The surface that this minibinder covered on a thioredoxin domain-containing protein from unclassified Candidatus Altiarchaeales ran from a histidine-bearing loop onto the proline-rich start of a helix, with lysines and arginines alongside. The binder met it with its second and third helices. Every structure and outcome described here was computed, and none was measured in an assay.

Target sequence: MMKILVFVGSHCPHCPAAVKVVKDVSGEYRKYGVTFEKIRTRTPEGKKLSGNYGISAVPTIIILDKKGNESKRITGAPKESSLKSDIEEILGIKKKSFFDRILGR

Starting binder sequence: MKLPDLKQLKSIQDVQAVMDEVIQALRQGEVSEEIFDYVLDLFDLYQDFLVENEDENREAYEQAYLYYWRELSYYLGGYYYYYYYYYQ

Modelled complex:
């Protein structure tokens, strides 16, 4: 089960947009075992997790592999296309690029 | 001002109504650490309702969130707000 952590703050103008992108994209890949969890940094649990991952700004997205290891880190609100690409690469289902297809790779 | 119990707020609209009242109090000079802490809780609650909002109104509520962020930041001193929030 691949999990995406979204660290957010209380007074954070870009956090709602980041959460929406992560929720929508993770939902699109749910059949591959992708889920997400929103982590509020000022709660006791959120402070502990923020310390463990070295979170210094919000929003910050941490993509965990199936073993729970950090595979990718994104600071700021992610672009939907970039997040999809990162997920597919980690899952091993990333499609070959146009250039790769032309060169027979 | 009297700060409503957050547990009584059941919708984004409930949160917005309280935020409107807080903005009015701030405009009249009622600035305090109690109001500052309460505003942080209001934003948390607003975000919680947004996570579960899947209807056509979500974009409008998200835009309203940015409006409230601007208004409350103006009165609560953005420098101290950022310092408290990001660099404690």

Binder helix 2 faced the target's S10 and its basic K38, R40 and R42, while helix 3 lay along the target's H11, P13, P16 and K20. Each round edited the template, meaning the best design so far, and was judged against it.

Round 1 made the binder edits F43Y and Q47R, and the predicted effect was strongly negative. F43 had rested against the target's S10 and H11, and Q47 had hydrogen-bonded to the target backbone at G9 and S10. The variant could not be placed with confidence. A long, positive arginine may have fitted poorly near the basic target residues, although the added hydroxyl at position 43 could also have contributed.

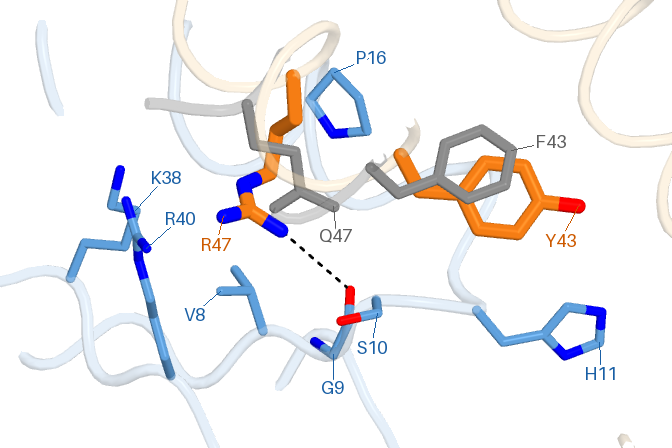
Q47R and F43Y near target G9, S10, H11 and R40, with old side chains in gray, new ones in orange and target residues in blue. In every panel, a dashed line is a polar contact in that particular model; some don't hold up in repeat predictions, and the text doesn't count them.

Round 2 combined E62Y with Y81N and left predicted affinity about unchanged. In helix 3, E62 had touched target P16 and hydrogen-bonded to the backbone of A17. Tyrosine kept the P16 contact and bonded to the backbone of target P13 instead. Neither residue at binder position 81 engaged the target steadily. The starting design remained the template.

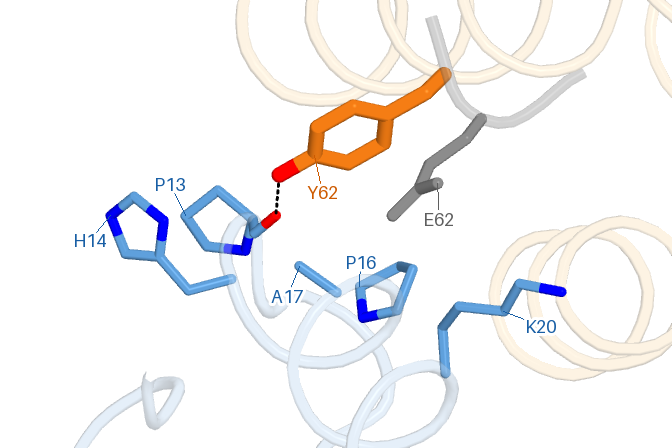
E62Y beside target P13, P16 and A17.

In round 3, L40F and L50W together had an essentially neutral predicted effect. Both helix 2 positions kept their target partners, S10 and P16 respectively, and F40 also reached target R42. The binder shifted, moving its V51 from the target's K23 and K38 toward P16 and V19. The larger side chains seemed to be accommodated without net benefit, and neither was kept.

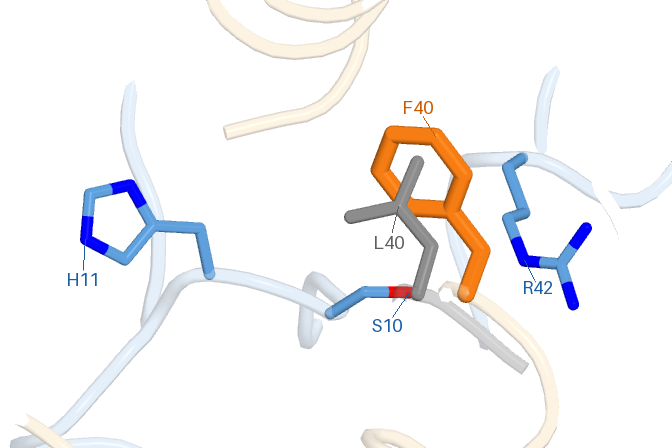
L40F with target S10, H11 and R42.

Round 4 introduced D44K and Y85F, which were expected to reduce affinity greatly. D44, in helix 2, had hydrogen-bonded to target S10 and formed salt bridges with R40 and R42, whereas binder Y85 had no steady target partner. No reliable binding arrangement emerged. Putting a positive charge against those arginines was the likeliest cause.

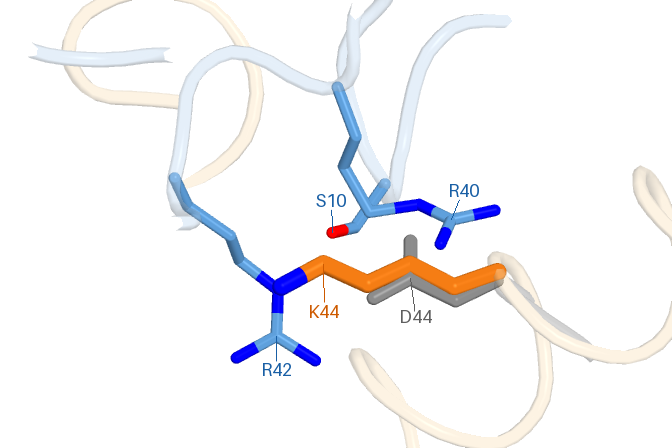
D44K near target S10, R40 and R42, with the variant laid onto the earlier design's pose.

For L40Y and Y81L in round 5, the predicted effect was sharply negative. L40 had leaned on target S10, and Y81 had made no lasting contact. The variant's position on the target was uncertain. Since phenylalanine had been tolerated at position 40, size alone seemed a poor explanation; the tyrosine hydroxyl or the accompanying edit may have mattered.

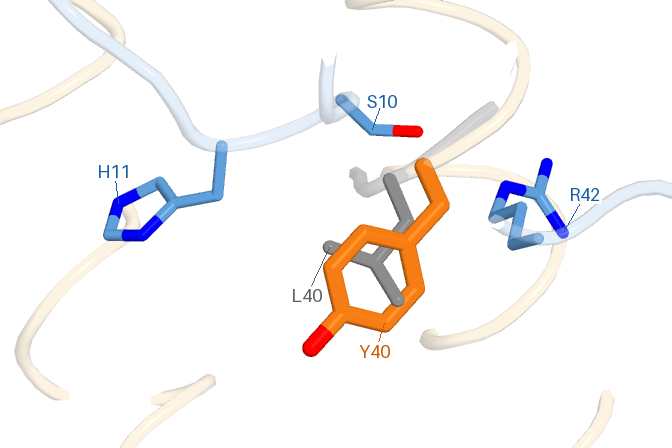
L40Y next to target S10, H11 and R42.

Round 6 changed the helix 2 neighbors L40H and D41E, with a large expected reduction in affinity. The template had used L40 against target S10 and D41 in a salt bridge with target R42, but the variant gave no dependable complex. Histidine made one position more polar and glutamate lengthened the other, and their effects could not be separated.

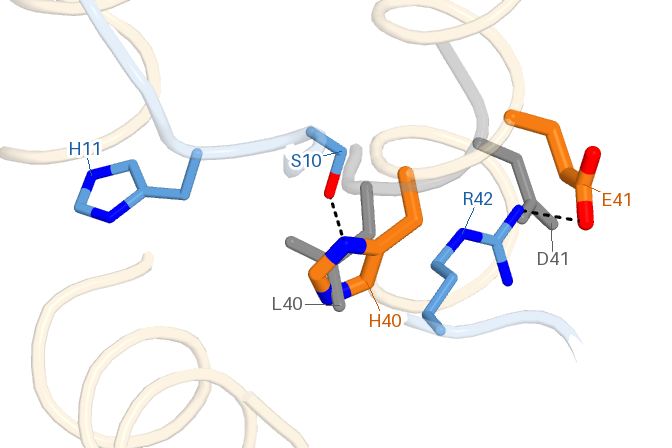
L40H and D41E alongside target S10, H11 and R42.

The edits of round 7, Q47S and E62N, had a negative predicted effect. S47 touched target P16 but lacked glutamine's hydrogen bonds to the G9 and S10 backbone, and N62 lost the glutamate's hold on target P16 and A17. The binder shifted, and a new salt bridge from its E52 to target K23 did not compensate. Both replacements were probably too short to reach the original partners.

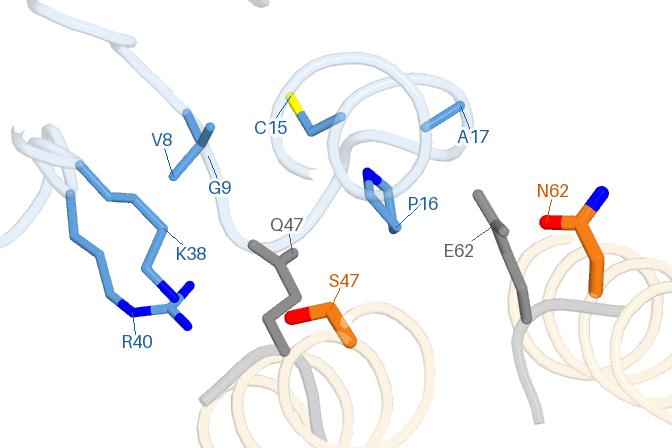
Q47S and E62N among target G9, P16, A17 and R40.

Round 8 paired D41E with Y85D and was expected to reduce affinity. E41 preserved the salt bridge to target R42, and position 85, near the end of binder helix 3, had no steady target contact before or after. The contacts did not explain the loss.

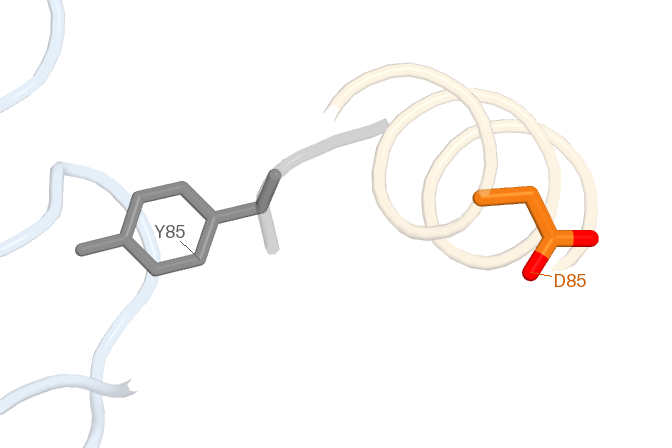
Y85D, with the old binder laid onto the new pose and no target residue close enough to be drawn.

With D48H and E62R, round 9 produced a strongly negative predicted effect. D48, in helix 2, had formed salt bridges with target K38 and R40, and E62 had met the target helix at P16 and A17. The variant found no convincing placement. Removing acidic groups and adding an arginine plausibly made the binder a poorer match for this basic surface.

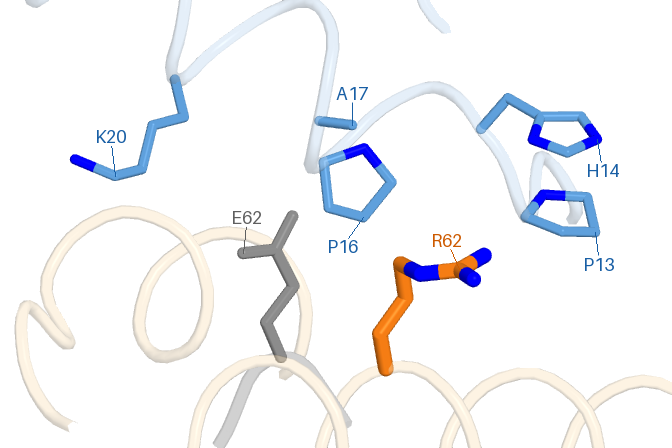
E62R near target P13, P16, A17 and K20.

Round 10 tested S73Y and Y85V, and affinity was expected to fall. In helix 3, S73 had hydrogen-bonded to target H11, whereas the much larger tyrosine only lay against it. Binder W69 gained a hydrogen bond to the same histidine involving backbone, and position 85 still had no steady partner. Losing the serine's bond may have been costly, but that edit was not tested alone.

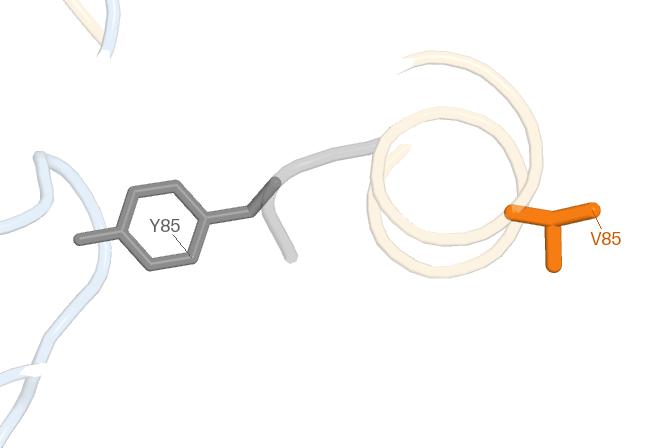
Y85V, with the old binder laid onto the new pose and no target residue within drawing range.

D44S and Y85P followed in round 11 and were expected to reduce affinity severely. No trustworthy complex was obtained. Serine could not supply the charge with which D44 had paired with target R40 and R42. Position 85 had not held the target, but proline there could have disturbed the end of the binder's helix.

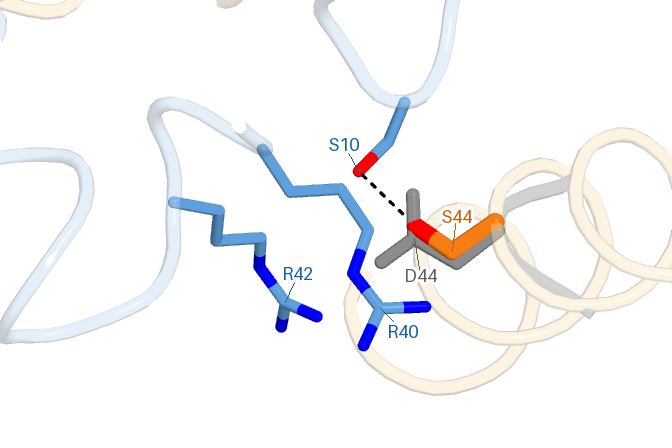
D44S facing target S10, R40 and R42.

In round 12 the edits were L40E and Y85S, and the predicted effect was heavily negative. Glutamate replaced the leucine lying against target S10, while serine replaced a tyrosine with no steady contact. The binding arrangement was left unresolved. Although target R42 was close, an extra acid beside the binder's own D41 and D44 may have been a poor substitute for a nonpolar contact.

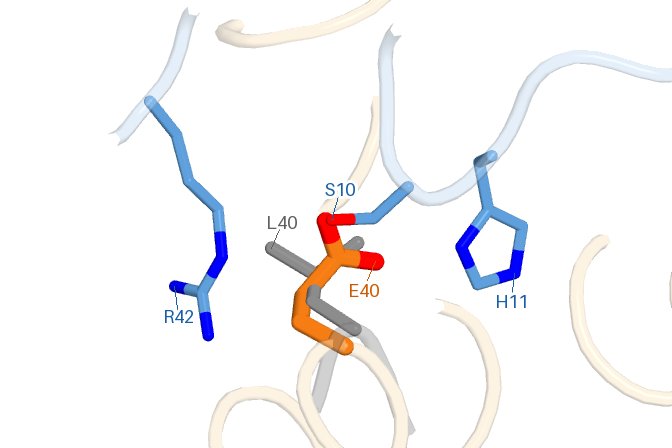
L40E in the vicinity of target S10, H11 and R42.

Round 13 brought E62Y together with L72F, and the predicted effect was positive. Y62 hydrogen-bonded to the backbone of target P13 and lay across P16 and A17, a setting suited to a flat ring with a polar tip. F72 grazed target H11, where the leucine had made no steady contact. Elsewhere, binder Y80 gained a hydrogen bond to target H11 and binder E52 a salt bridge to target K23. Because E62Y had been neutral alongside Y81N, the gain could not be assigned to it alone. This variant became the template.

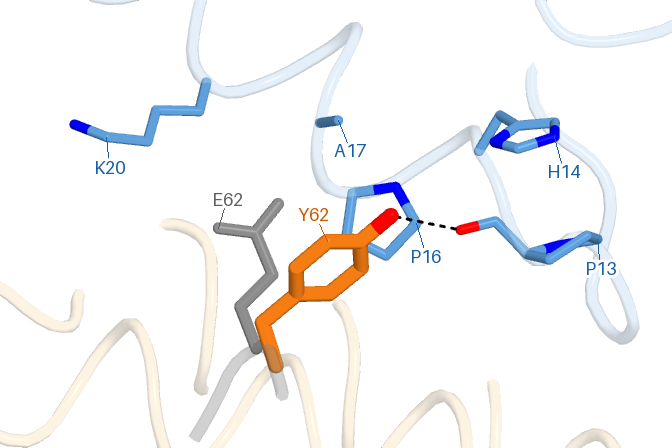
E62Y against target P13, P16 and A17.

Round 14 applied D44N and R58E to the new template, with a large expected reduction in affinity. N44 hydrogen-bonded to target K38, but lost the aspartate's bond to S10 and its salt bridges to R40 and R42. In helix 3, E58 turned a like-charge encounter with target K20 into a salt bridge. Since asparagine is nearly the same shape as aspartate, the result suggested that the charge at position 44 mattered more than this new pairing.

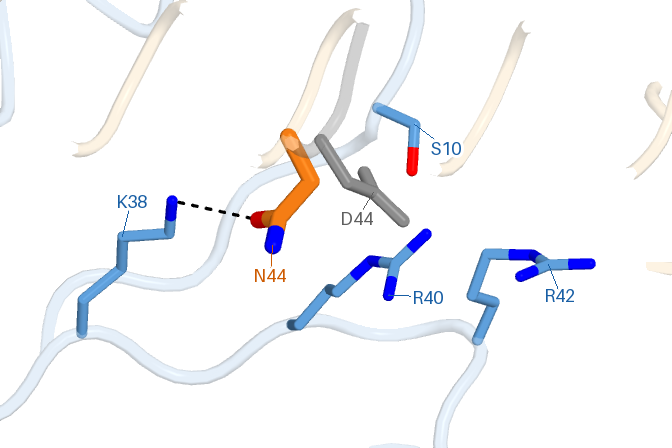
D44N with target S10, K38, R40 and R42.

The predicted effect of Q47S and R58E in round 15 was negative. E58 again paired with target K20, but S47 only brushed target P16 and R40 and made none of glutamine's backbone bonds. Binder Y62 also lost its packing against target P16 and A17. As in round 7, serine appeared too short for position 47.

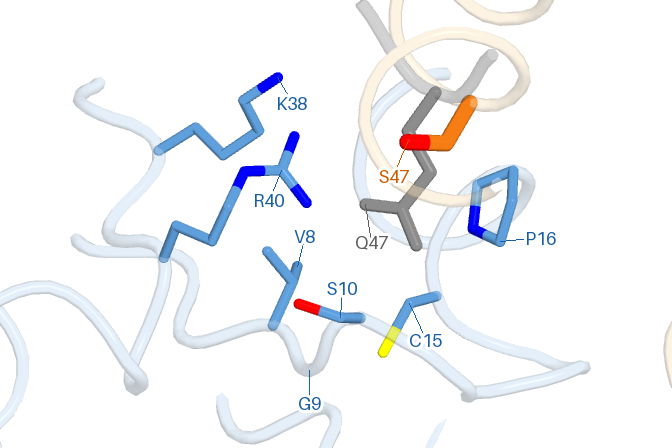
Q47S near target G9, S10, P16 and R40.

Round 16 made D44T and Y83E, a pair expected to reduce affinity greatly. T44 kept the hydrogen bond to target S10 and still touched R40, but formed no salt bridges. E83, in helix 3, paired with target R42, which the tyrosine had scarcely reached. Neither the retained hydrogen bond nor an acid supplied from elsewhere appeared to replace D44.

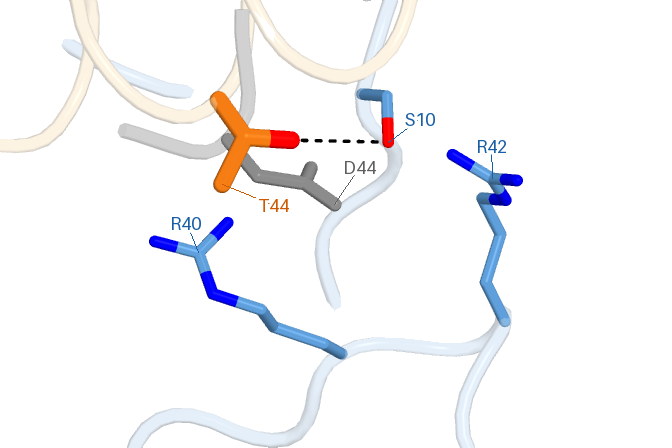
D44T beside target S10, R40 and R42.

Q47M and W69H, in round 17, made little difference to predicted affinity. Methionine exchanged the glutamine's backbone bonds for nonpolar contact with target V8, C15 and P16, suggesting that a long, uncharged side chain could serve here in either way. H69, in helix 3, kept tryptophan's hydrogen bond to target H11 and its contact with H11 and P13, although binder S73 lost its bond to H11. The template was retained.

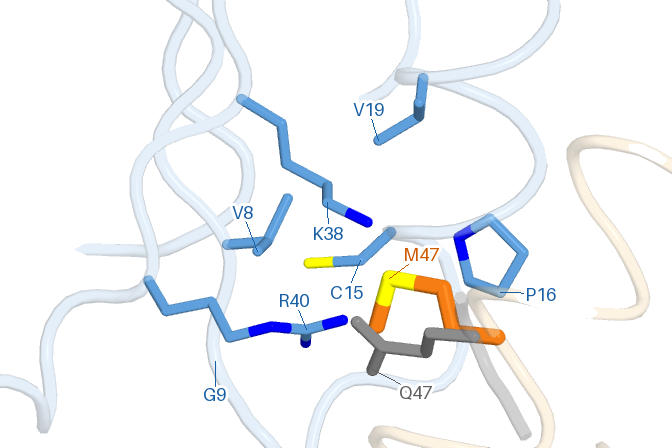
Q47M among target V8, G9, C15 and P16.

Round 18 introduced R58F and Y84F, which were expected to enhance affinity. R58 had touched target K20 while bringing a like charge close to it. F58 kept the contact without that charge, presumably resting on the lysine's hydrocarbon chain. F84 lightly touched target H11, where the tyrosine had no steady contact, and binder E52 lost its salt bridge to target K23. Relief of repulsion was a plausible explanation, though neither edit was isolated. Both were carried forward.

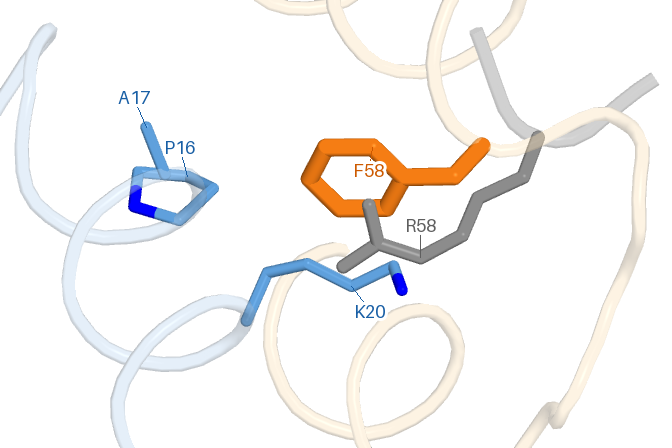
R58F next to target P16, A17 and K20.

The best design overall therefore carried R58F, E62Y, L72F and Y84F, all in helix 3. It was expected to bind far more strongly than the starting design, and its interface was modelled with confidence.

Final binder sequence: MKLPDLKQLKSIQDVQAVMDEVIQALRQGEVSEEIFDYVLDLFDLYQDFLVENEDENFEAYYQAYLYYWREFSYYLGGYYYYYFYYYQ

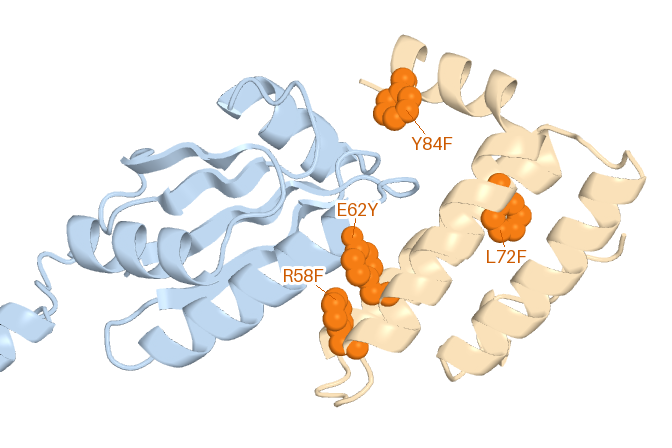
The whole final complex, with the target in pale blue, the binder in pale orange and side chains that differ from the start as orange spheres.

Along binder helix 2, the predictions favored acids facing the target's K38, R40 and R42, supplied by D41, D48 and especially D44. Every variant that replaced D44 fared much worse, although each carried another edit. Position 47 suited a long, uncharged side chain, either glutamine reaching the target backbone or methionine lying against V8, C15 and P16. Position 40, beside target S10, accepted leucine or phenylalanine.

Along helix 3, the predictions favored aromatic residues: F58 against target K20, Y62 and Y65 over target P16 with hydrogen bonds to the nearby backbone, and a hydrogen-bonding ring at position 69 against target H11 and P13. Binder S73 and Y80 also bonded to that histidine. With the caution that all edits came in pairs, the changes to avoid were removing the acids at binder positions 44 and 48, adding positive charge at the interface, shortening position 47 to serine and placing polar side chains at position 40.